# Designing a minibinder against a chalcone isomerase domain

The site on this chalcone isomerase domain-containing protein from Pseudomonadota mixes greasy side chains with lysines, arginines and a few acids. A binder has to cover the nonpolar surface without stranding the charges around it.

Target sequence: MNRRHLTCLLAATPFLPLLAQAQGMELAGVKYPPSVQVGGATLQLNGAGIRYKFVKVYTAGLYLTAKATTTDAVLANTGAKRMHVVMLRDIDANELGKLFTRGMQDNTEKAEFLKMIPGTIRMSDIFSAQKKLVAGDAFSVDWVPGTGTVISVNGKATGQPIVEPEFYSGLMRIWLGKSPAEATLKAALLGKPQGSDGN

The starting binder has 74 residues, forming two helices and an acidic tail: SEEVIEIMEEEIDILYRIAKKLLRIYDMLKEKGDPESKELMKIVEPLMFIVLRLKKKLEEIKKELEEDEDEDSF

Here is the predicted structure of the unmutated complex.
Amino acid sequence: MNRRHLTCLLAATPFLPLLAQAQGMELAGVKYPPSVQVGGATLQLNGAGIRYKFVKVYTAGLYLTAKATTTDAVLANTGAKRMHVVMLRDIDANELGKLFTRGMQDNTEKAEFLKMIPGTIRMSDIFSAQKKLVAGDAFSVDWVPGTGTVISVNGKATGQPIVEPEFYSGLMRIWLGKSPAEATLKAALLGKPQGSDGN
Amino acid sequence: SEEVIEIMEEEIDILYRIAKKLLRIYDMLKEKGDPESKELMKIVEPLMFIVLRLKKKLEEIKKELEEDEDEDSF
């Protein structure tokens, strides 16, 4: 009976998720640094993943002031937040605004969604002014305490801030809600990466 | 047909422009903040929703007529 079996089983498993979040991530050639600055606050990478629809459509990374593994914990955090998206395919800017609004509506009760309507119109106008995003273009949607939702395209803040906190919560539910765009992307943003498991 | 799709695109754009004008009115009323303005906001809010709901319905019908592969979520 060989006792060396038990020694080999203790290696390595708990470190990979921690190292990925501590060291940043790279997905489909897109780098996600381990921390960023938003509104004067330092945010940590909570998780990142790829949106698939036949092909890779975009990468997304979530940055928070404190680690969160559930949607409720993300939404209860009153600190600065960033969702950073890098397009891997072209998208018409009008389509982007429509898809965001649909995702918010599908994840929000009607009475609460009505409170978001002014914000959805402002957001759609911001994206429509871009006309088109091509592969390699990036945007961020930031919660900045004291300011509101700040939308940036290719690193440049665009349009006026959207002040209603309910709007930002609804926007996050596109990825983190009960009917998310993609369940594996939601899990990745909440700290459970799905890539490179050997298969 | 192509002609029907073009007409629908025009109507969709008109509805979006109406929603933006309603938003301007909403902002003016919010800034004034008097009791009359607050009562008018209770009318403007659901109007914005109705206009956007109609726009969404037209967009859905247009997509069906185009037979395009659909991006159903971001």
């Amino acid at each position: 009976m060989n006792r060396r079996h038990l020694t080999c089983l203790l290696a390595a498993t708990p470190f990979l998720p921690l190292l990925a979040q501590a060291q940043g991530m790279e997905l489909a050639g897109v780098k996600y640094p381990p921390s960023v600055q938003v509104g004067g606050a330092t945010l940590q990478l909570n998780g990142a993943g790829i949106r698939y629809k036949f092909v890779k459509v975009y990468t997304a990374g979530l940055y928070l002031t404190a680690k969160a593994t559930t949607t409720d914990a993300v939404l209860a955090n009153t600190g600065a937040k960033r969702m950073h998206v890098v397009m891997l395919r072209d998208i018409d800017a009008n389509e982007l605004g429509k898809l965001f609004t649909r995702g918010m509506q599908d994840n929000t009760e009607k009475a609460e969604f009505l409170k978001m309507i002014p914000g959805t119109i402002r957001m759609s106008d911001i994206f429509s002014a871009q006309k088109k995003l091509v592969a390699g273009d990036a945007f961020s949607v930031d919660w900045v305490p004291g300011t509101g939702t700040v939308i940036s395209v290719n690193g440049k803040a665009t349009g006026q801030p959207i002040v209603e906190p309910e709007f930002y919560s609804g926007l996050m539910r596109i990825w983190l809600g009960k009917s998310p765009a993609e369940a594996t992307l939601k899990a990745a943003l909440l700290g459970k990466p799905q890539g490179s498991d050997g298969n | 047909s192509e002609e029907v799709i073009e007409i629908m695109e025009e109507e969709i754009d008109i509805l979006y422009r109406i929603a933006k004008k309603l938003l301007r009115i909403y902002d003016m009323l919010k800034e004034k903040g008097d009791p009359e303005s607050k009562e008018l906001m209770k009318i403007v809010e659901p109007l914005m929703f109705i206009v956007l709901r109609l726009k969404k319905k037209l967009e859905e019908i247009k997509k069906e007529l185009e037979e395009d592969e659909d991006e159903d979520s971001f």

Every structure and outcome here is a computed prediction, untested by experiment. Each mutant is made from, and compared with, the parent sequence, meaning the best design so far. Mutations are always in the binder.

1. E71->P alters a tail residue that only grazes target K53 and L99. Should the binder carry it, predicted affinity holds about steady, so the parent sequence stays. Proline makes the same faint contacts, suggesting that this acid contributes little here.

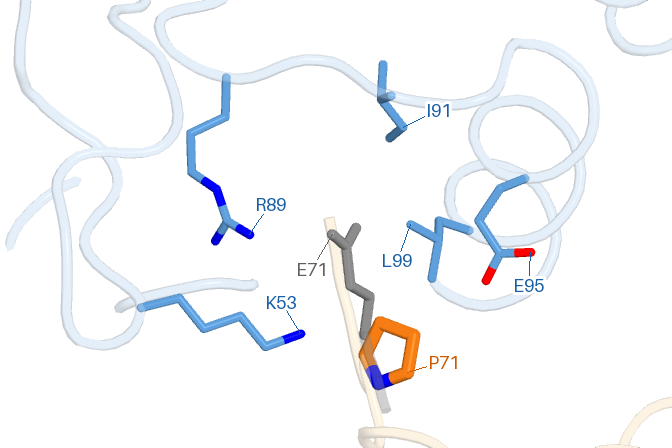
E71->P near target K53, E95 and L99, with the old side chain gray, the new one orange and target residues blue. Throughout, dashed lines are the polar contacts of just the one model drawn; the text counts only contacts that most of the models share.

2. Y16->P and M48->W come together. In helix 1, Y16 rests on target S124 and hydrogen-bonds to the backbone of D125; in helix 2, M48 lies against target I117, P118 and I121. If both are applied, predicted binding goes down, and the pair is dropped. No reliable pose emerges. Proline may disrupt the helix and tryptophan may crowd the patch, but the effects cannot be separated.

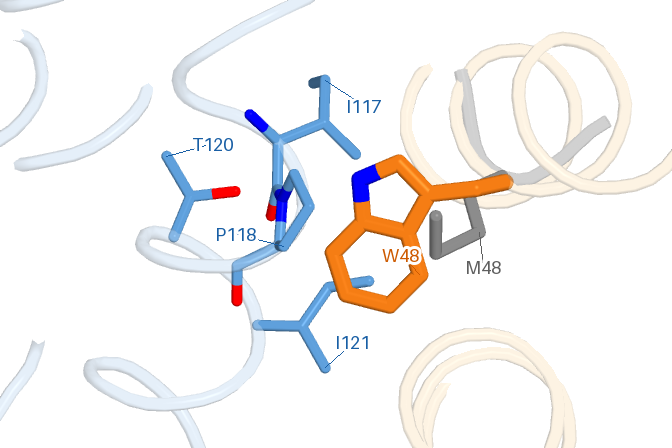
M48->W, laid onto the parent's pose, beside target I117, P118, T120 and I121.

3. M48->I changes only the methionine covering target I117, P118 and I121. As I read the prediction, this is a loss for binding, and M48 stays. The pose is uncertain. Isoleucine is also nonpolar, but its shorter, branched chain probably cannot follow the surface as flexible methionine does.

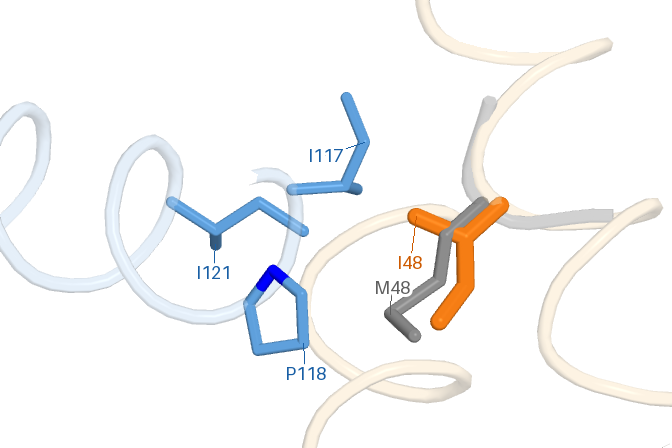
M48->I, laid onto the parent's pose, beside target I117, P118 and I121.

4. K20->S and F74->W alter a helix 1 salt bridge to target D125 and the terminal residue, whose ring sits in a target pocket lined by Y58, V85, M87, I91, L96, L99, F100, F139 and W175. The binder with both is a weaker predicted hit than the parent sequence and is discarded. It has no dependable pose. Tryptophan may overfill the pocket, though neither mutation is tested alone.

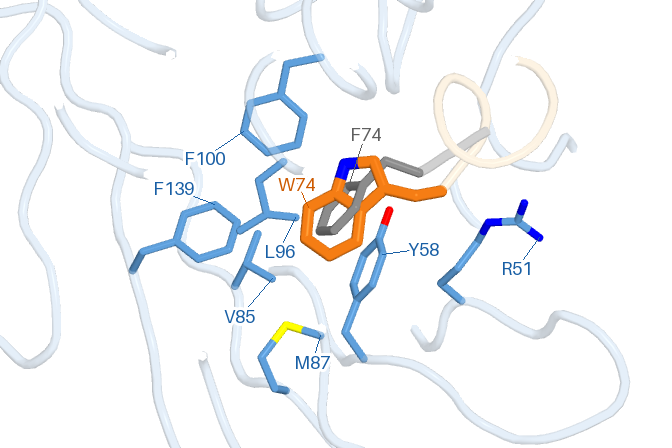
F74->W among target residues including Y58, V85, M87, L96, F100 and F139.

5. D72->E lengthens a tail acid that brushes target K53, L99 and R102. The calculation places it about level with the parent sequence, which stands. Glutamate keeps the charge and the same marginal contacts, so the extra reach apparently adds little.

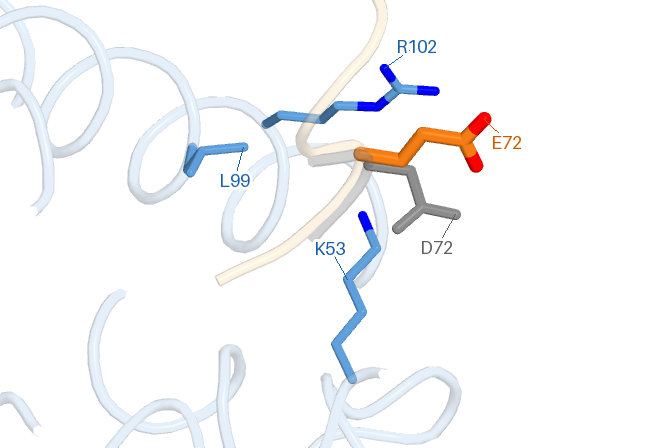
D72->E near target K53, L99 and R102.

6. D70->S replaces a tail acid at the fringe of target K53. The mutant is expected to bind about as well as the parent sequence and is not kept. Serine finds no lasting contact, while binder E71 gains a salt bridge to K53. Neighboring acids may be able to cover for one another.

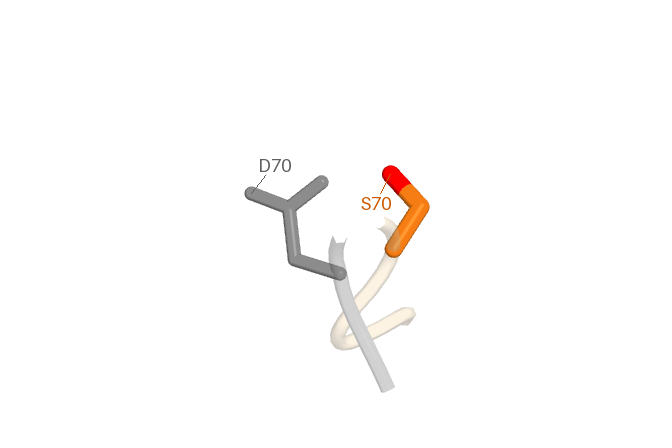
D70->S, with no target residue near enough to draw.

7. A19->M enlarges a helix 1 residue that scarcely reaches target I121. Should the binder carry it, predicted affinity stays about the same, and A19 remains. The mutant's pose is unreliable, so the tie is doubtful and contacts cannot explain it.

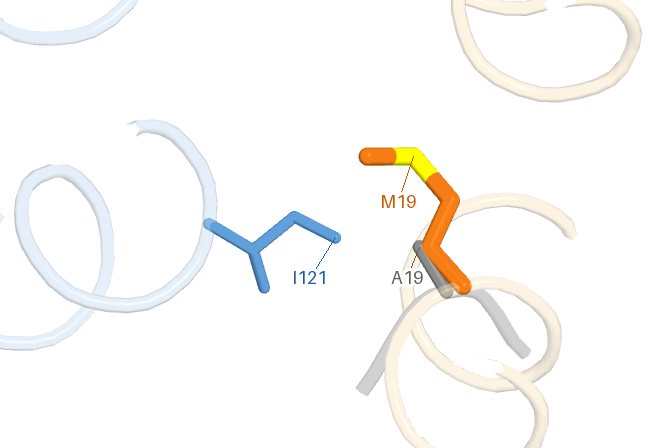
A19->M beside target I121.

8. S73->V changes a tail serine that hydrogen-bonds to target R51 through both backbone and side chain. If it is applied, predicted binding stays roughly flat, leaving the parent sequence in place. Valine merely skims target R51 and K53, and binder F74 loses its backbone bond to target Y58 and its packing on V85 and I91. These losses do not explain the tie, though the remaining pocket contacts may suffice.

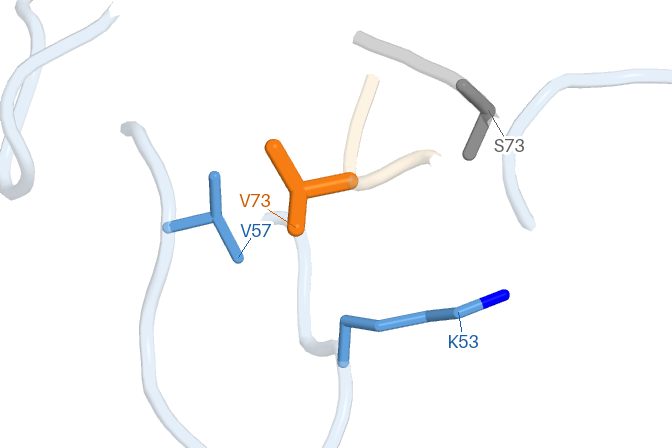
S73->V near target K53 and V57, with the old binder laid onto the new pose.

9. L52->Q and D72->Q alter a helix 2 leucine nestled against target I117 and I121, and the tail acid near target K53, L99 and R102. I read the pair as a predicted loss for binding, and it is set aside. No trustworthy pose results. A polar amide facing two isoleucines is the likelier problem, but the lost tail charge could also matter.

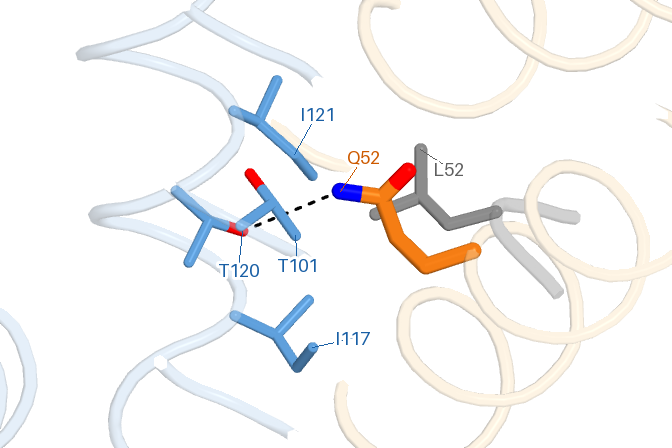
L52->Q beside target T101, I117, T120 and I121.

10. S73->N revisits the serine bonded to target R51. This binder is a comparable predicted hit to the parent sequence, which is retained. Its pose is too uncertain to show whether asparagine keeps the bonds. With the valine result, it tentatively suggests that the serine hydroxyl is dispensable.

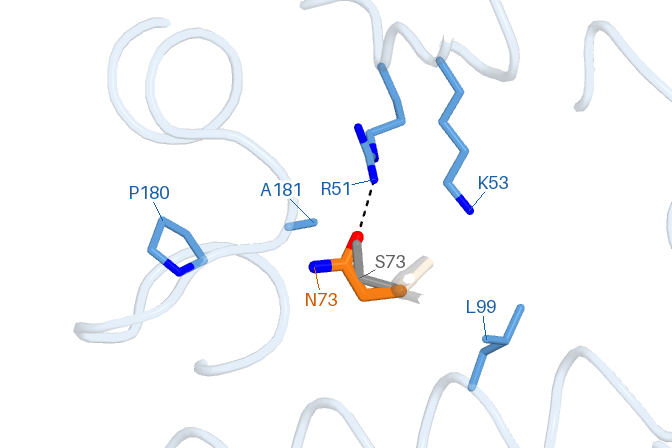
S73->N near target R51, K53, L99, P180 and A181.

11. K56->E and E60->D both lie in helix 2, where K56 hydrogen-bonds to target Q105 and E60 has no stable partner. The prediction places this mutant above the parent sequence, and it becomes the new parent. E56 packs against target K98 and forms a salt bridge with R102, while D60 pairs with both. Binder S73 also picks up target A181. Facing a basic patch with acids instead of a lysine probably helps, though neither mutation can take the credit alone.

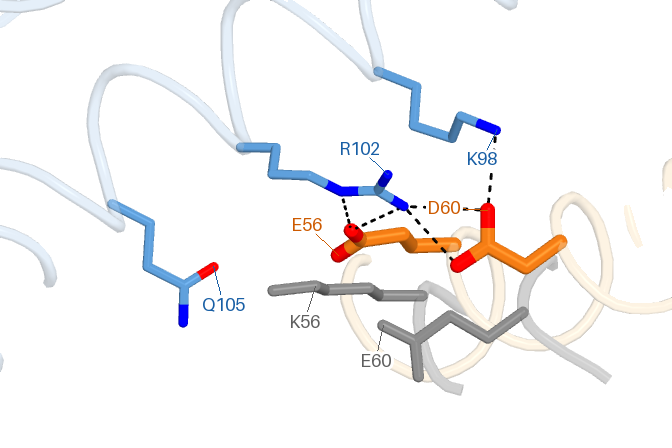
K56->E and E60->D facing target K98, R102 and Q105.

12. E11->I and M48->Y change a helix 1 acid with no persistent target contact and the methionine now resting on target P118 and I121. The mutant is expected to bind far less tightly than the parent sequence and is rejected. Its pose is unresolved. E11->I may contribute, but every replacement of M48 accompanies a loss, suggesting that this spot suits neither rings nor branching.

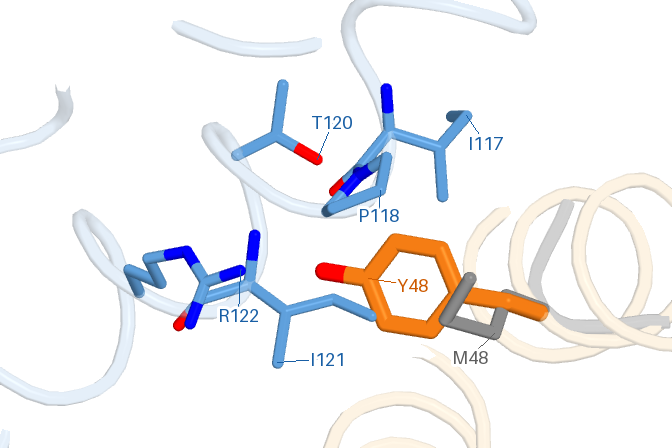
M48->Y, laid onto the parent's pose, beside target I117, P118, I121 and R122.

13. E59->M replaces a helix 2 acid that leans on target K98, having lost its starting salt bridge to that lysine. Should the binder carry it, predicted affinity rises sharply, and the mutant becomes the parent sequence. Methionine spreads across target N94, E95 and K98. Elsewhere, binder Y16 gains contact with target S128, and binder D70 loses a backbone bond to target K53. Methionine probably covers the carbon portions of these polar side chains, while removing an acid from beside E95.

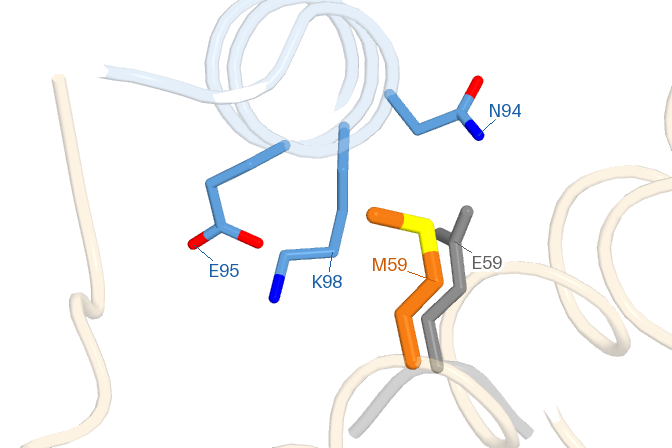
E59->M against target N94, E95 and K98.

14. E56->F replaces the acid that packs on target K98 and R102 and pairs with the latter. If it is applied, predicted binding goes up, and the mutation is carried forward. The ring lies on target K98 and T101. Binder Y16 shifts from target S128 to S124, binder K63 meets target E95, and the tail's backbone bond to K53 returns. Burying surface seems worth more here than an exposed salt bridge, perhaps because binder D60 already serves the basic patch.

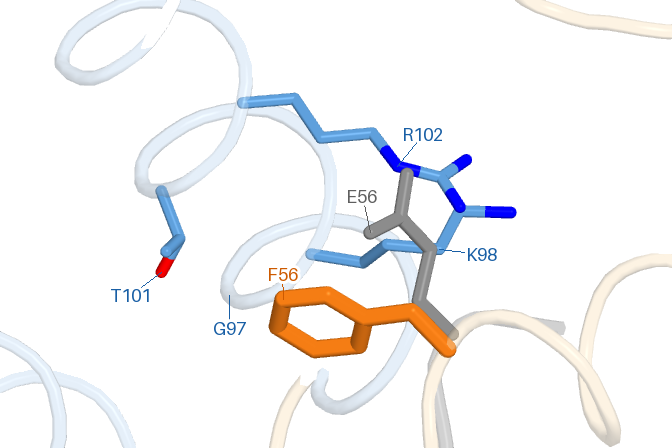
E56->F beside target G97, K98, T101 and R102.

15. K20->I swaps out the lysine paired with target D125. To my eye, the prediction makes this a non-event for binding, and K20 stays. Isoleucine packs on D125 instead, although binder Y16 loses its S124 contact and its bond to the D125 backbone, and the tail's backbone bond to target K53 disappears. New packing may offset these losses; the salt bridge appears replaceable.

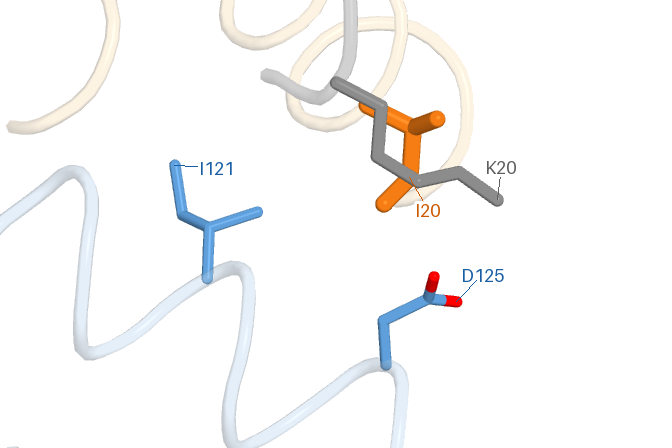
K20->I near target I121 and D125.

16. K55->M changes a helix 2 lysine that just reaches target N94. The binder with it is a far weaker predicted hit than the parent sequence and is not kept. Methionine packs on target K98. Binder Y16 moves to K98 and a hydrogen bond with S124, giving up its bonds to D125; binder K20 meets target I121, and binder M48 leaves target P118. Such widespread changes suggest that the helices settle into a poorer position.

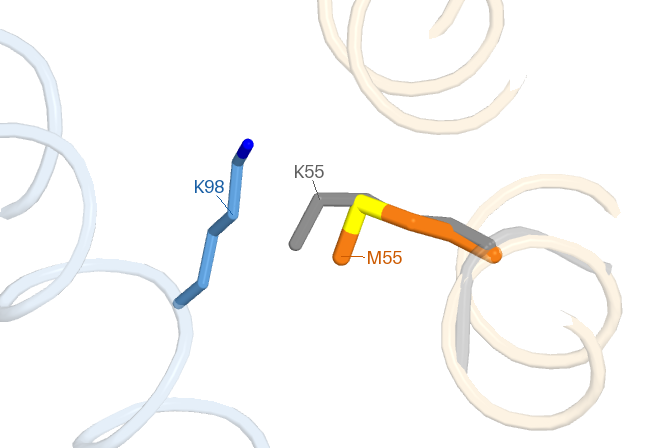
K55->M near target K98, with the old binder laid onto the new pose.

The best design is mutant 14, which differs from the start by K56->F, E59->M and E60->D. It is predicted to bind far better, with a confidently modelled interface.

Final sequence: SEEVIEIMEEEIDILYRIAKKLLRIYDMLKEKGDPESKELMKIVEPLMFIVLRLKFKLMDIKKELEEDEDEDSF

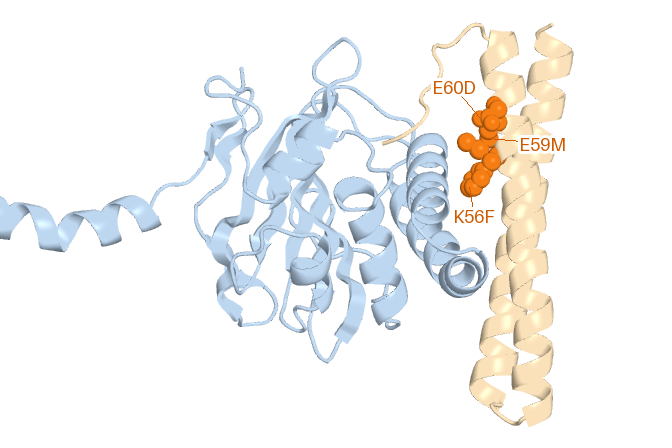
The final complex, with the target pale blue, the binder pale orange and side chains that differ from the start as orange spheres.

The predictions favor nonpolar cover on two stretches of the target. Binder L23, Y26, M48, F49 and L52 cover the region from target F113 to I121, with flexible methionine preferred at 48. An aromatic ring at binder 56 and methionine at 59 cover target N94, K98 and T101. The tail places F74 in the hydrophobic pocket, though that residue is never varied alone.

Polar partners ring these patches: binder D60 meets target K98 and R102, while binder D27, K30, K63 and Y16 meet target R122, E164, E95 and D125, respectively. Binder positions 20 and 70 to 73 tolerate some substitutions without gain. The predictions argue against replacing M48 or putting methionine at 55 and, less certainly because they come from paired mutations, against proline at 16, a polar residue at 52 or a larger ring at 74.